Fitting a nanobody to a bacterial phosphotransferase

How does a binder hold a surface that mixes greasy side chains, acidic side chains and exposed backbone? The first call for close packing, the second for countercharges, and the last for well-aimed hydrogen bonds. This site, on a phosphotransferase enzyme family protein from Bacteroidota, has all three. Every structure and outcome here is an unverified prediction from a structural model.

The target is: MKSIFPATYSTLCPIALSELIAEKYGLKNVQCKLLVRGVGDTYRVESEEDRFILRIYRSSHRSLDHIKEEVRLLQALKDAHVSVSYPITTLSGKPILKLEAIEGERYAVLFSFVKGRVIRVMNDNQFRALGNEM

The starting nanobody, our first working design, is: QVQLVESGGGLVQPRGSLRLSCAASGFTSGINRMSWYRQAPGKEREMVSTIVLSTSKTNYSDSVKGRFTISRDNAKNTVYLHMNSLKPEDTAVYYCNAFYRQLFPWGQGTQVTVSS

Backbone model:
Amino acid sequence: MKSIFPATYSTLCPIALSELIAEKYGLKNVQCKLLVRGVGDTYRVESEEDRFILRIYRSSHRSLDHIKEEVRLLQALKDAHVSVSYPITTLSGKPILKLEAIEGERYAVLFSFVKGRVIRVMNDNQFRALGNEM
Amino acid sequence: QVQLVESGGGLVQPRGSLRLSCAASGFTSGINRMSWYRQAPGKEREMVSTIVLSTSKTNYSDSVKGRFTISRDNAKNTVYLHMNSLKPEDTAVYYCNAFYRQLFPWGQGTQVTVSS
């Protein structure tokens, strides 16, 4: 078998993501399409009845603790009736999905779709500012 | 408007059984899935069980596998949680939750107390 050259970052296969998301979230006829590459990769997710946004984080740019705080904040904003893309849970009730990519562990969050601009995800500065206000 | 109403909670002895019901109303299209969560005093709300309504695929937390069964009424938007072999650590408020049109409505909760 040929050796595989190491990678620091990979763009995950949309077909494989479609199958994984369908399985982990209980969705039908899932199709993922890469939209934006940045601090994390953003995919548009189409299913039979709904649309979503999938964010695949780069481990070098976001720790699990930072992702957890982002998820907590977005859920709190949703509970306060702020119009944001909020986290969708897996069938096991978890808002953060762990993946094993060729470069190591990656985390993913499936978000509700907010019409208009495709991405409404807080950057690090916005996240830290809200956390400081408490 | 959409509503989830839980019922069937109460006081039960250890190793006893209880059936919870969650009736969904005001939904204009199909619900993707329905779930049971529970929250004990001083603890975070945790998933107990989920059923995907289109496929009847089920999922259970490790703490309830083999003791609890989630099921649905084929004629209604109603799901049940059949709880067997109840333990004191199952004491909690049990909440029904649905995934519907990118919304996650919650019911008001029903108290389950397991004590001798």

Numbering runs sequentially along each chain, with no antibody scheme. Swaps are always in the binder, and each mutant is built from and compared with the working design.

Should swapping arginine 33 to lysine and serine 54 to proline weaken binding? Yes, the predicted loss is large, and no reliable pose emerges. In CDR1, Arg33 hydrogen-bonds to target Tyr25 and Thr89 and lies against Leu91, while Ser54 in CDR2 touches target Lys28. Lysine has fewer hydrogen-bond donors and proline constrains a loop, so either could be responsible.

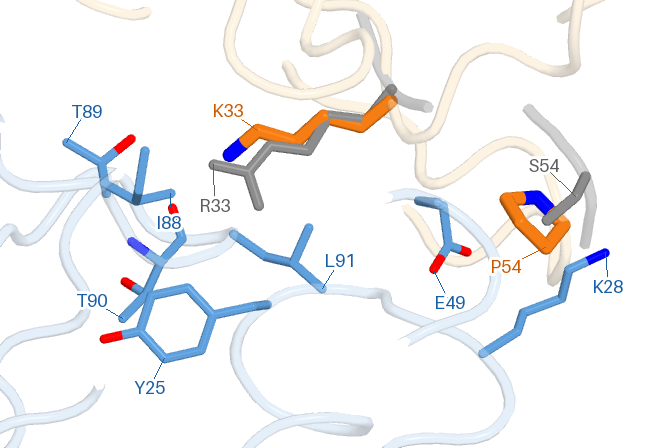
Arginine 33 to lysine and serine 54 to proline near target Tyr25, Lys28, Thr89 and Leu91, with old side chains gray, new ones orange and target residues blue. Throughout, dashed lines are the polar contacts of just the one model drawn; some don't hold up in repeat predictions, and the text doesn't count them.

Are valine 52 to tyrosine and phenylalanine 104 to isoleucine harmful or helpful? Very harmful, the model suggests, and it cannot place the mutant with confidence. Val52 in CDR2 rests on target Leu91, and Phe104 in CDR3 on target Tyr86 and Ile88. Tyrosine may crowd the first spot, or isoleucine may fit the second poorly.

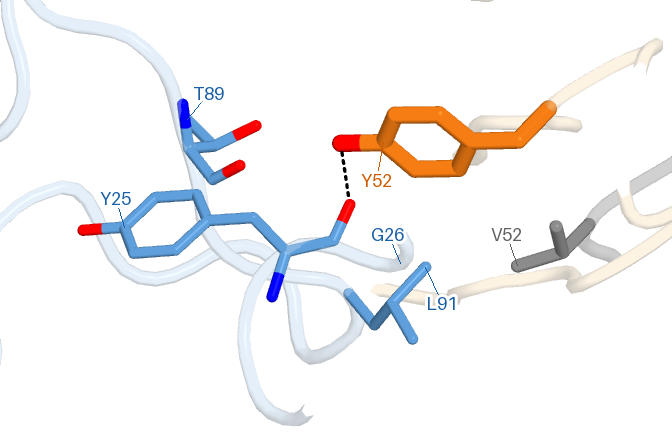
Valine 52 to tyrosine, beside target Gly26 and Leu91.

Plainly, do arginine 33 to methionine, asparagine 59 to isoleucine and glutamine 102 to tryptophan help or harm? They harm predicted binding badly, leaving no trustworthy pose. Asn59 in CDR2 touches target Leu91, and Gln102 in CDR3 hydrogen-bonds to the target backbone at Arg51, Tyr86 and Phe113. Tryptophan may be too bulky there, and methionine cannot reproduce the bonds of Arg33.

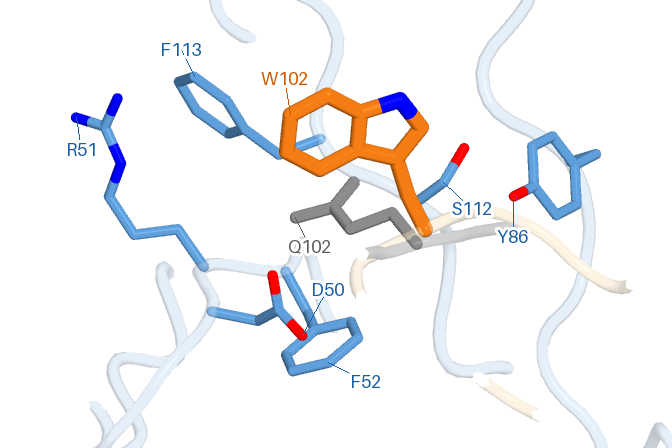
Glutamine 102 to tryptophan, laid onto the earlier design's pose among target Arg51, Phe52, Tyr86 and Phe113.

Would arginine 33 to tryptophan with glutamine 102 to asparagine bind worse? Yes, by a clear predicted margin. Trp33 keeps target Tyr25 and Leu91 but gives up the bonds to Thr89. The shorter Asn102 gains contact with target Phe52 but no longer bonds to Phe113. Either loss could contribute.

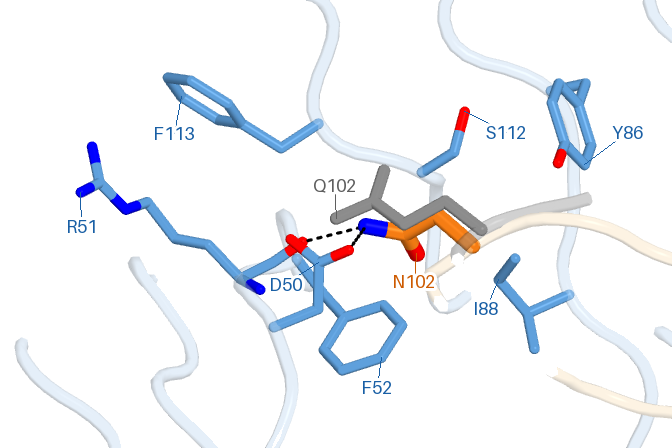
Glutamine 102 to asparagine, near target Arg51, Phe52, Tyr86 and Phe113.

Is lysine 57 to arginine, with leucine 103 to glutamine, harmful or helpful? Helpful in the prediction, so both swaps enter the working design. In CDR2, Lys57 lies on target Leu91, whereas Arg57 reaches target Glu23, packing against it and hydrogen-bonding to its backbone. Residue 103 in CDR3 only grazes target Tyr86 either way. Arginine's broad, donor-rich tip is the likelier explanation, though the swaps are not separated.

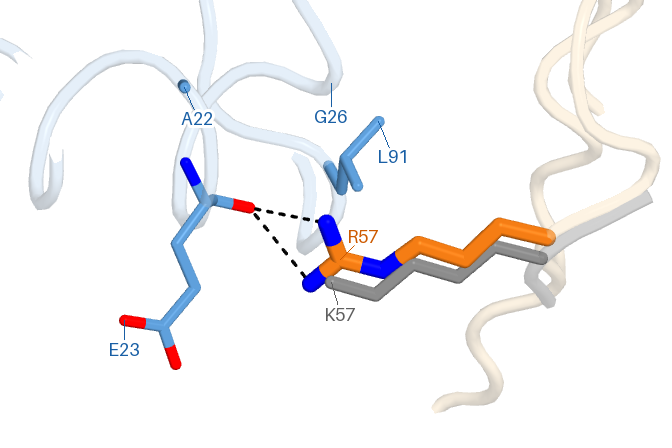
Lysine 57 to arginine, near target Glu23 and Leu91.

Do phenylalanine 99 to isoleucine and phenylalanine 104 to leucine help or harm? They harm modelled binding. In CDR3, Ile99 keeps target Phe52 but lets go of Ile88, while Leu104 retains the old ring's partners. New contacts appear, including a salt bridge from binder Arg101 to target Glu49, but binder Asn32 and Thr50 lose their bonds to the target backbone. The rearrangement apparently costs more than it returns.

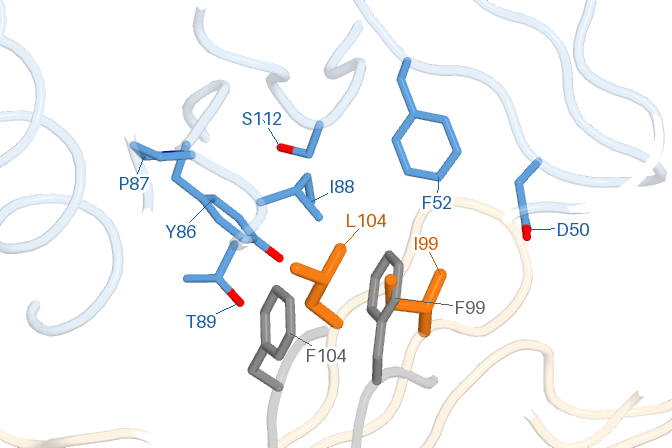
Phenylalanine 99 to isoleucine and phenylalanine 104 to leucine, against target Phe52, Tyr86 and Ile88.

Should we expect weaker binding from glycine 30 to leucine and arginine 101 to lysine? No, the prediction is about level, and the working design stays. Gly30 in CDR1 only brushes target Glu49, and Leu30 finds no lasting partner. Residue 101 remains positive and at the fringe of target Asp50, so little seems to be at stake.

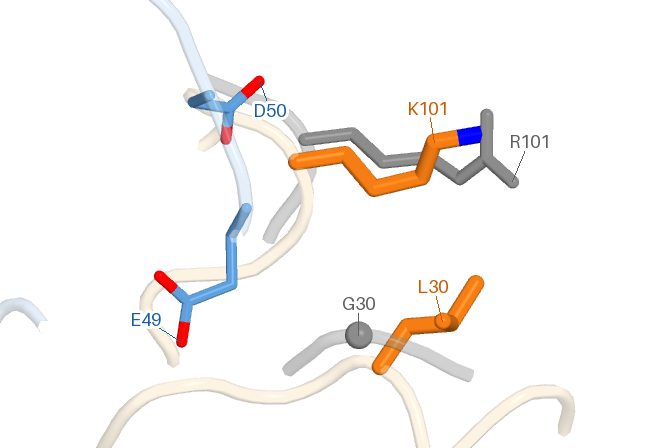
Glycine 30 to leucine and arginine 101 to lysine, near target Glu49 and Asp50.

Are threonine 55 to valine and arginine 57 to serine harmful or helpful? Harmful, as computed. Residue 55 in CDR2 stays clear of the target in both forms. Ser57 loses the hold on target Glu23, probably because it is too short, and binder Gln102 also slips off target Ser112.

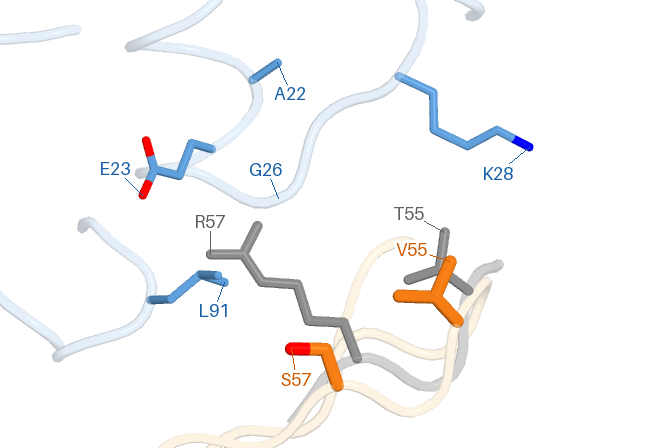
Threonine 55 to valine and arginine 57 to serine, near target Glu23, Lys28 and Leu91.

What about asparagine 32 to arginine, phenylalanine 99 to leucine and phenylalanine 104 to glutamine: help or harm? They help predicted binding, and all three join the working design. In CDR1, Arg32 trades asparagine's bond to the target Gly26 backbone for salt bridges with Glu48, Glu49 and Asp50. Gln104 leaves target Tyr86, stays on Ile88 and hydrogen-bonds to both the backbone and side chain of Thr89. Leu99 hardly touches the target. Binder Asn59 gains a bond to the target Leu91 backbone, while Gln102 loses its bond to target Arg51. The new polar contacts plausibly outweigh the lost aromatic packing, but the credit cannot be divided.

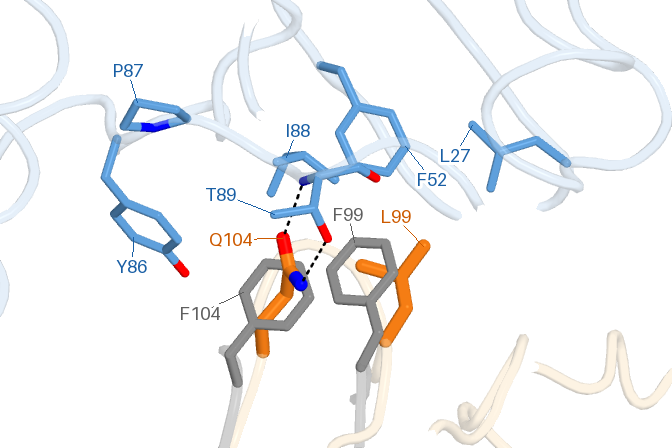
Phenylalanine 99 to leucine and phenylalanine 104 to glutamine, near target Phe52, Ile88 and Thr89.

Is arginine 33 to tryptophan with glutamine 102 to serine likely to bind worse? No, predicted binding is about the same, and the swaps are not kept. Trp33 again loses target Thr89 but packs on Leu91. Ser102 makes fewer contacts than glutamine, yet keeps target Phe52 and the bond to the Phe113 backbone. That bond, or Gln104 now serving target Thr89, may explain why this mutant fares better than the earlier one with Trp33.

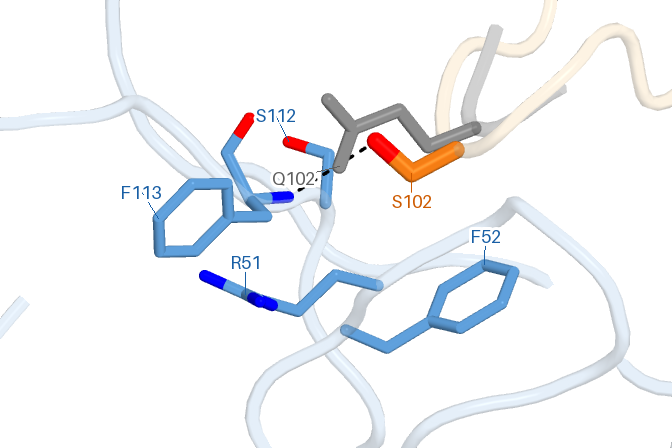
Glutamine 102 to serine, beside target Phe52 and Phe113.

Are arginine 32 to serine and valine 52 to aspartate harmful or helpful? Strongly harmful, according to the model. Ser32 forfeits the salt bridges to the target's acidic loop. Asp52 still lies on target Gly26 and Leu91, but puts a charge against a nonpolar surface, and binder Asn59 loses its bond to Leu91. Both swaps look chemically costly.

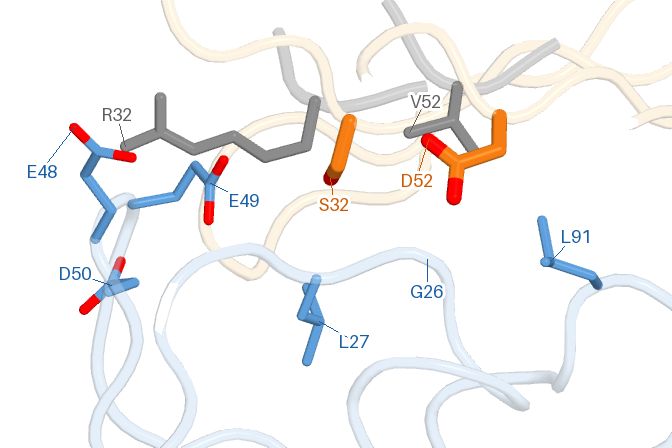
Arginine 32 to serine and valine 52 to aspartate, near target Glu48, Glu49, Asp50 and Leu91.

Do arginine 32 to asparagine, arginine 33 to tyrosine and arginine 57 to lysine help or harm? They harm, with a steep predicted drop. Asn32 abandons the acidic loop. Tyr33 bonds to target Thr89 and packs on Leu91, but misses Tyr25. Lys57 scarcely reaches target Glu23, with which Arg57 by now forms a salt bridge. Losing the grip on both acidic patches is a plausible cause.

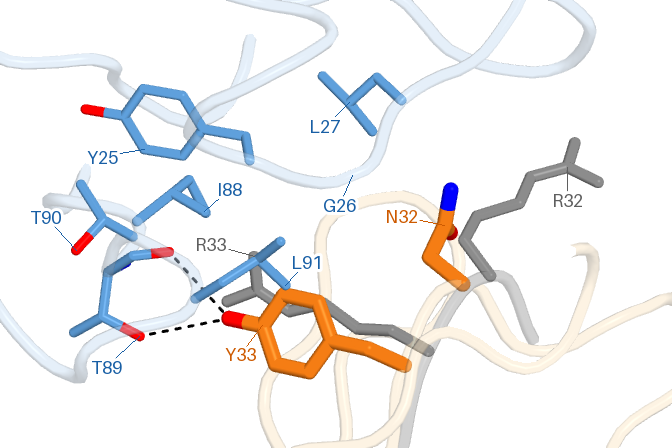
Arginine 32 to asparagine and arginine 33 to tyrosine, near target Tyr25, Gly26, Thr89 and Leu91.

Should valine 52 to leucine with glutamine 104 to tryptophan bind worse? Yes, far worse in the model, with no convincing pose. Leucine may overfill valine's place on target Gly26 and Leu91, and tryptophan is unlikely to copy glutamine's bonds to target Thr89.

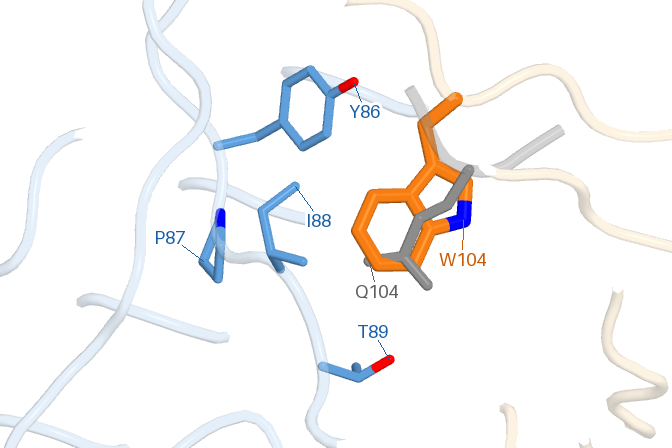
Glutamine 104 to tryptophan, beside target Ile88 and Thr89.

Are arginine 33 to threonine and arginine 101 to serine harmful or helpful? The prediction is severe harm, and the binding pose becomes uncertain. Arg33 links target Tyr25 and Thr89, and Arg101 in this working design forms a salt bridge with target Asp50. Short, neutral replacements probably cannot span those gaps.

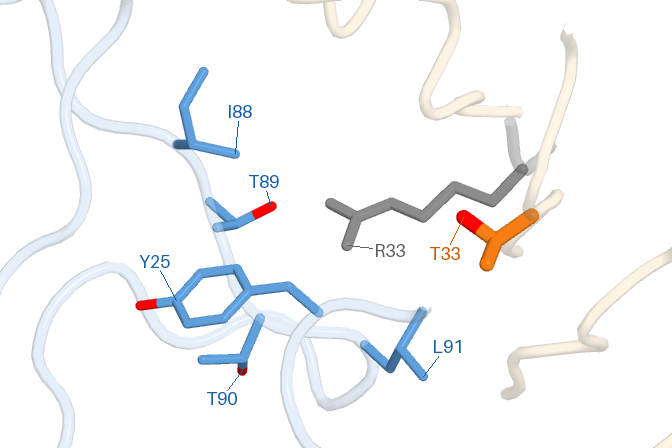
Arginine 33 to threonine, near target Tyr25 and Thr89.

Plainly, do threonine 50 to isoleucine, valine 52 to isoleucine and asparagine 59 to aspartate help or harm? They do great harm to predicted binding, and no dependable pose is found. All three CDR2 positions surround target Leu91, with Thr50 and Asn59 hydrogen-bonding to its backbone. The swaps remove side-chain donors and add bulk, either of which could unseat the binder.

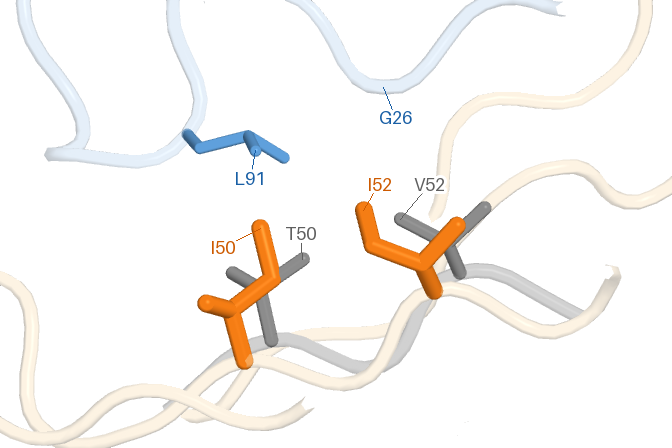
Threonine 50 to isoleucine and valine 52 to isoleucine, near target Gly26 and Leu91.

Which design comes out best? It is the working design carrying Arg32, Arg57, Leu99, Gln103 and Gln104. It is predicted to bind far better than the start, though confidence in its interface is only moderate.

Its sequence is: QVQLVESGGGLVQPRGSLRLSCAASGFTSGIRRMSWYRQAPGKEREMVSTIVLSTSRTNYSDSVKGRFTISRDNAKNTVYLHMNSLKPEDTAVYYCNALYRQQQPWGQGTQVTVSS

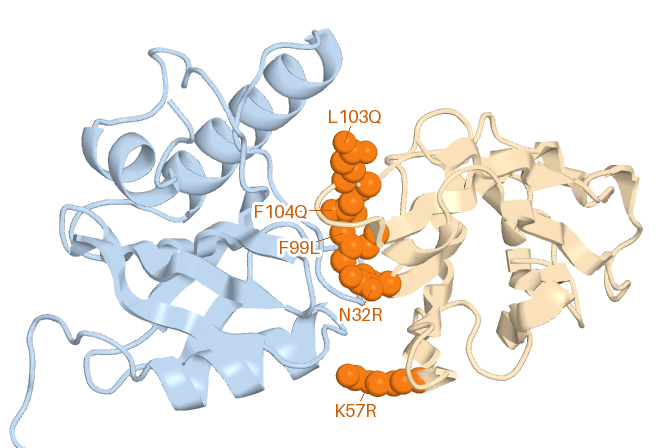
The final complex, with the target pale blue, the binder pale orange and side chains that differ from the start as orange spheres.

So what does this target want? The predictions favor long, positive side chains at its acidic patches: Arg32 for target Glu48, Glu49 and Asp50, Arg57 for Glu23, and Arg101 for Asp50. They favor hydrogen bonds to target Thr89, from binder Arg33, Gln104 and framework Tyr37. Around target Leu91, they favor a compact, nonpolar Val52 flanked by the donors Thr50 and Asn59, with framework Met47 on target Ser92 and Gly93. Position 102 seems to suit a polar side chain that bonds to the target Phe113 backbone.

The predictions argue against shortening the arginines, adding bulk or charge at 52, removing the donors at 50 and 59, and putting tryptophan at 102 or 104. Because every mutant combines swaps, each of these preferences for a single position remains an inference.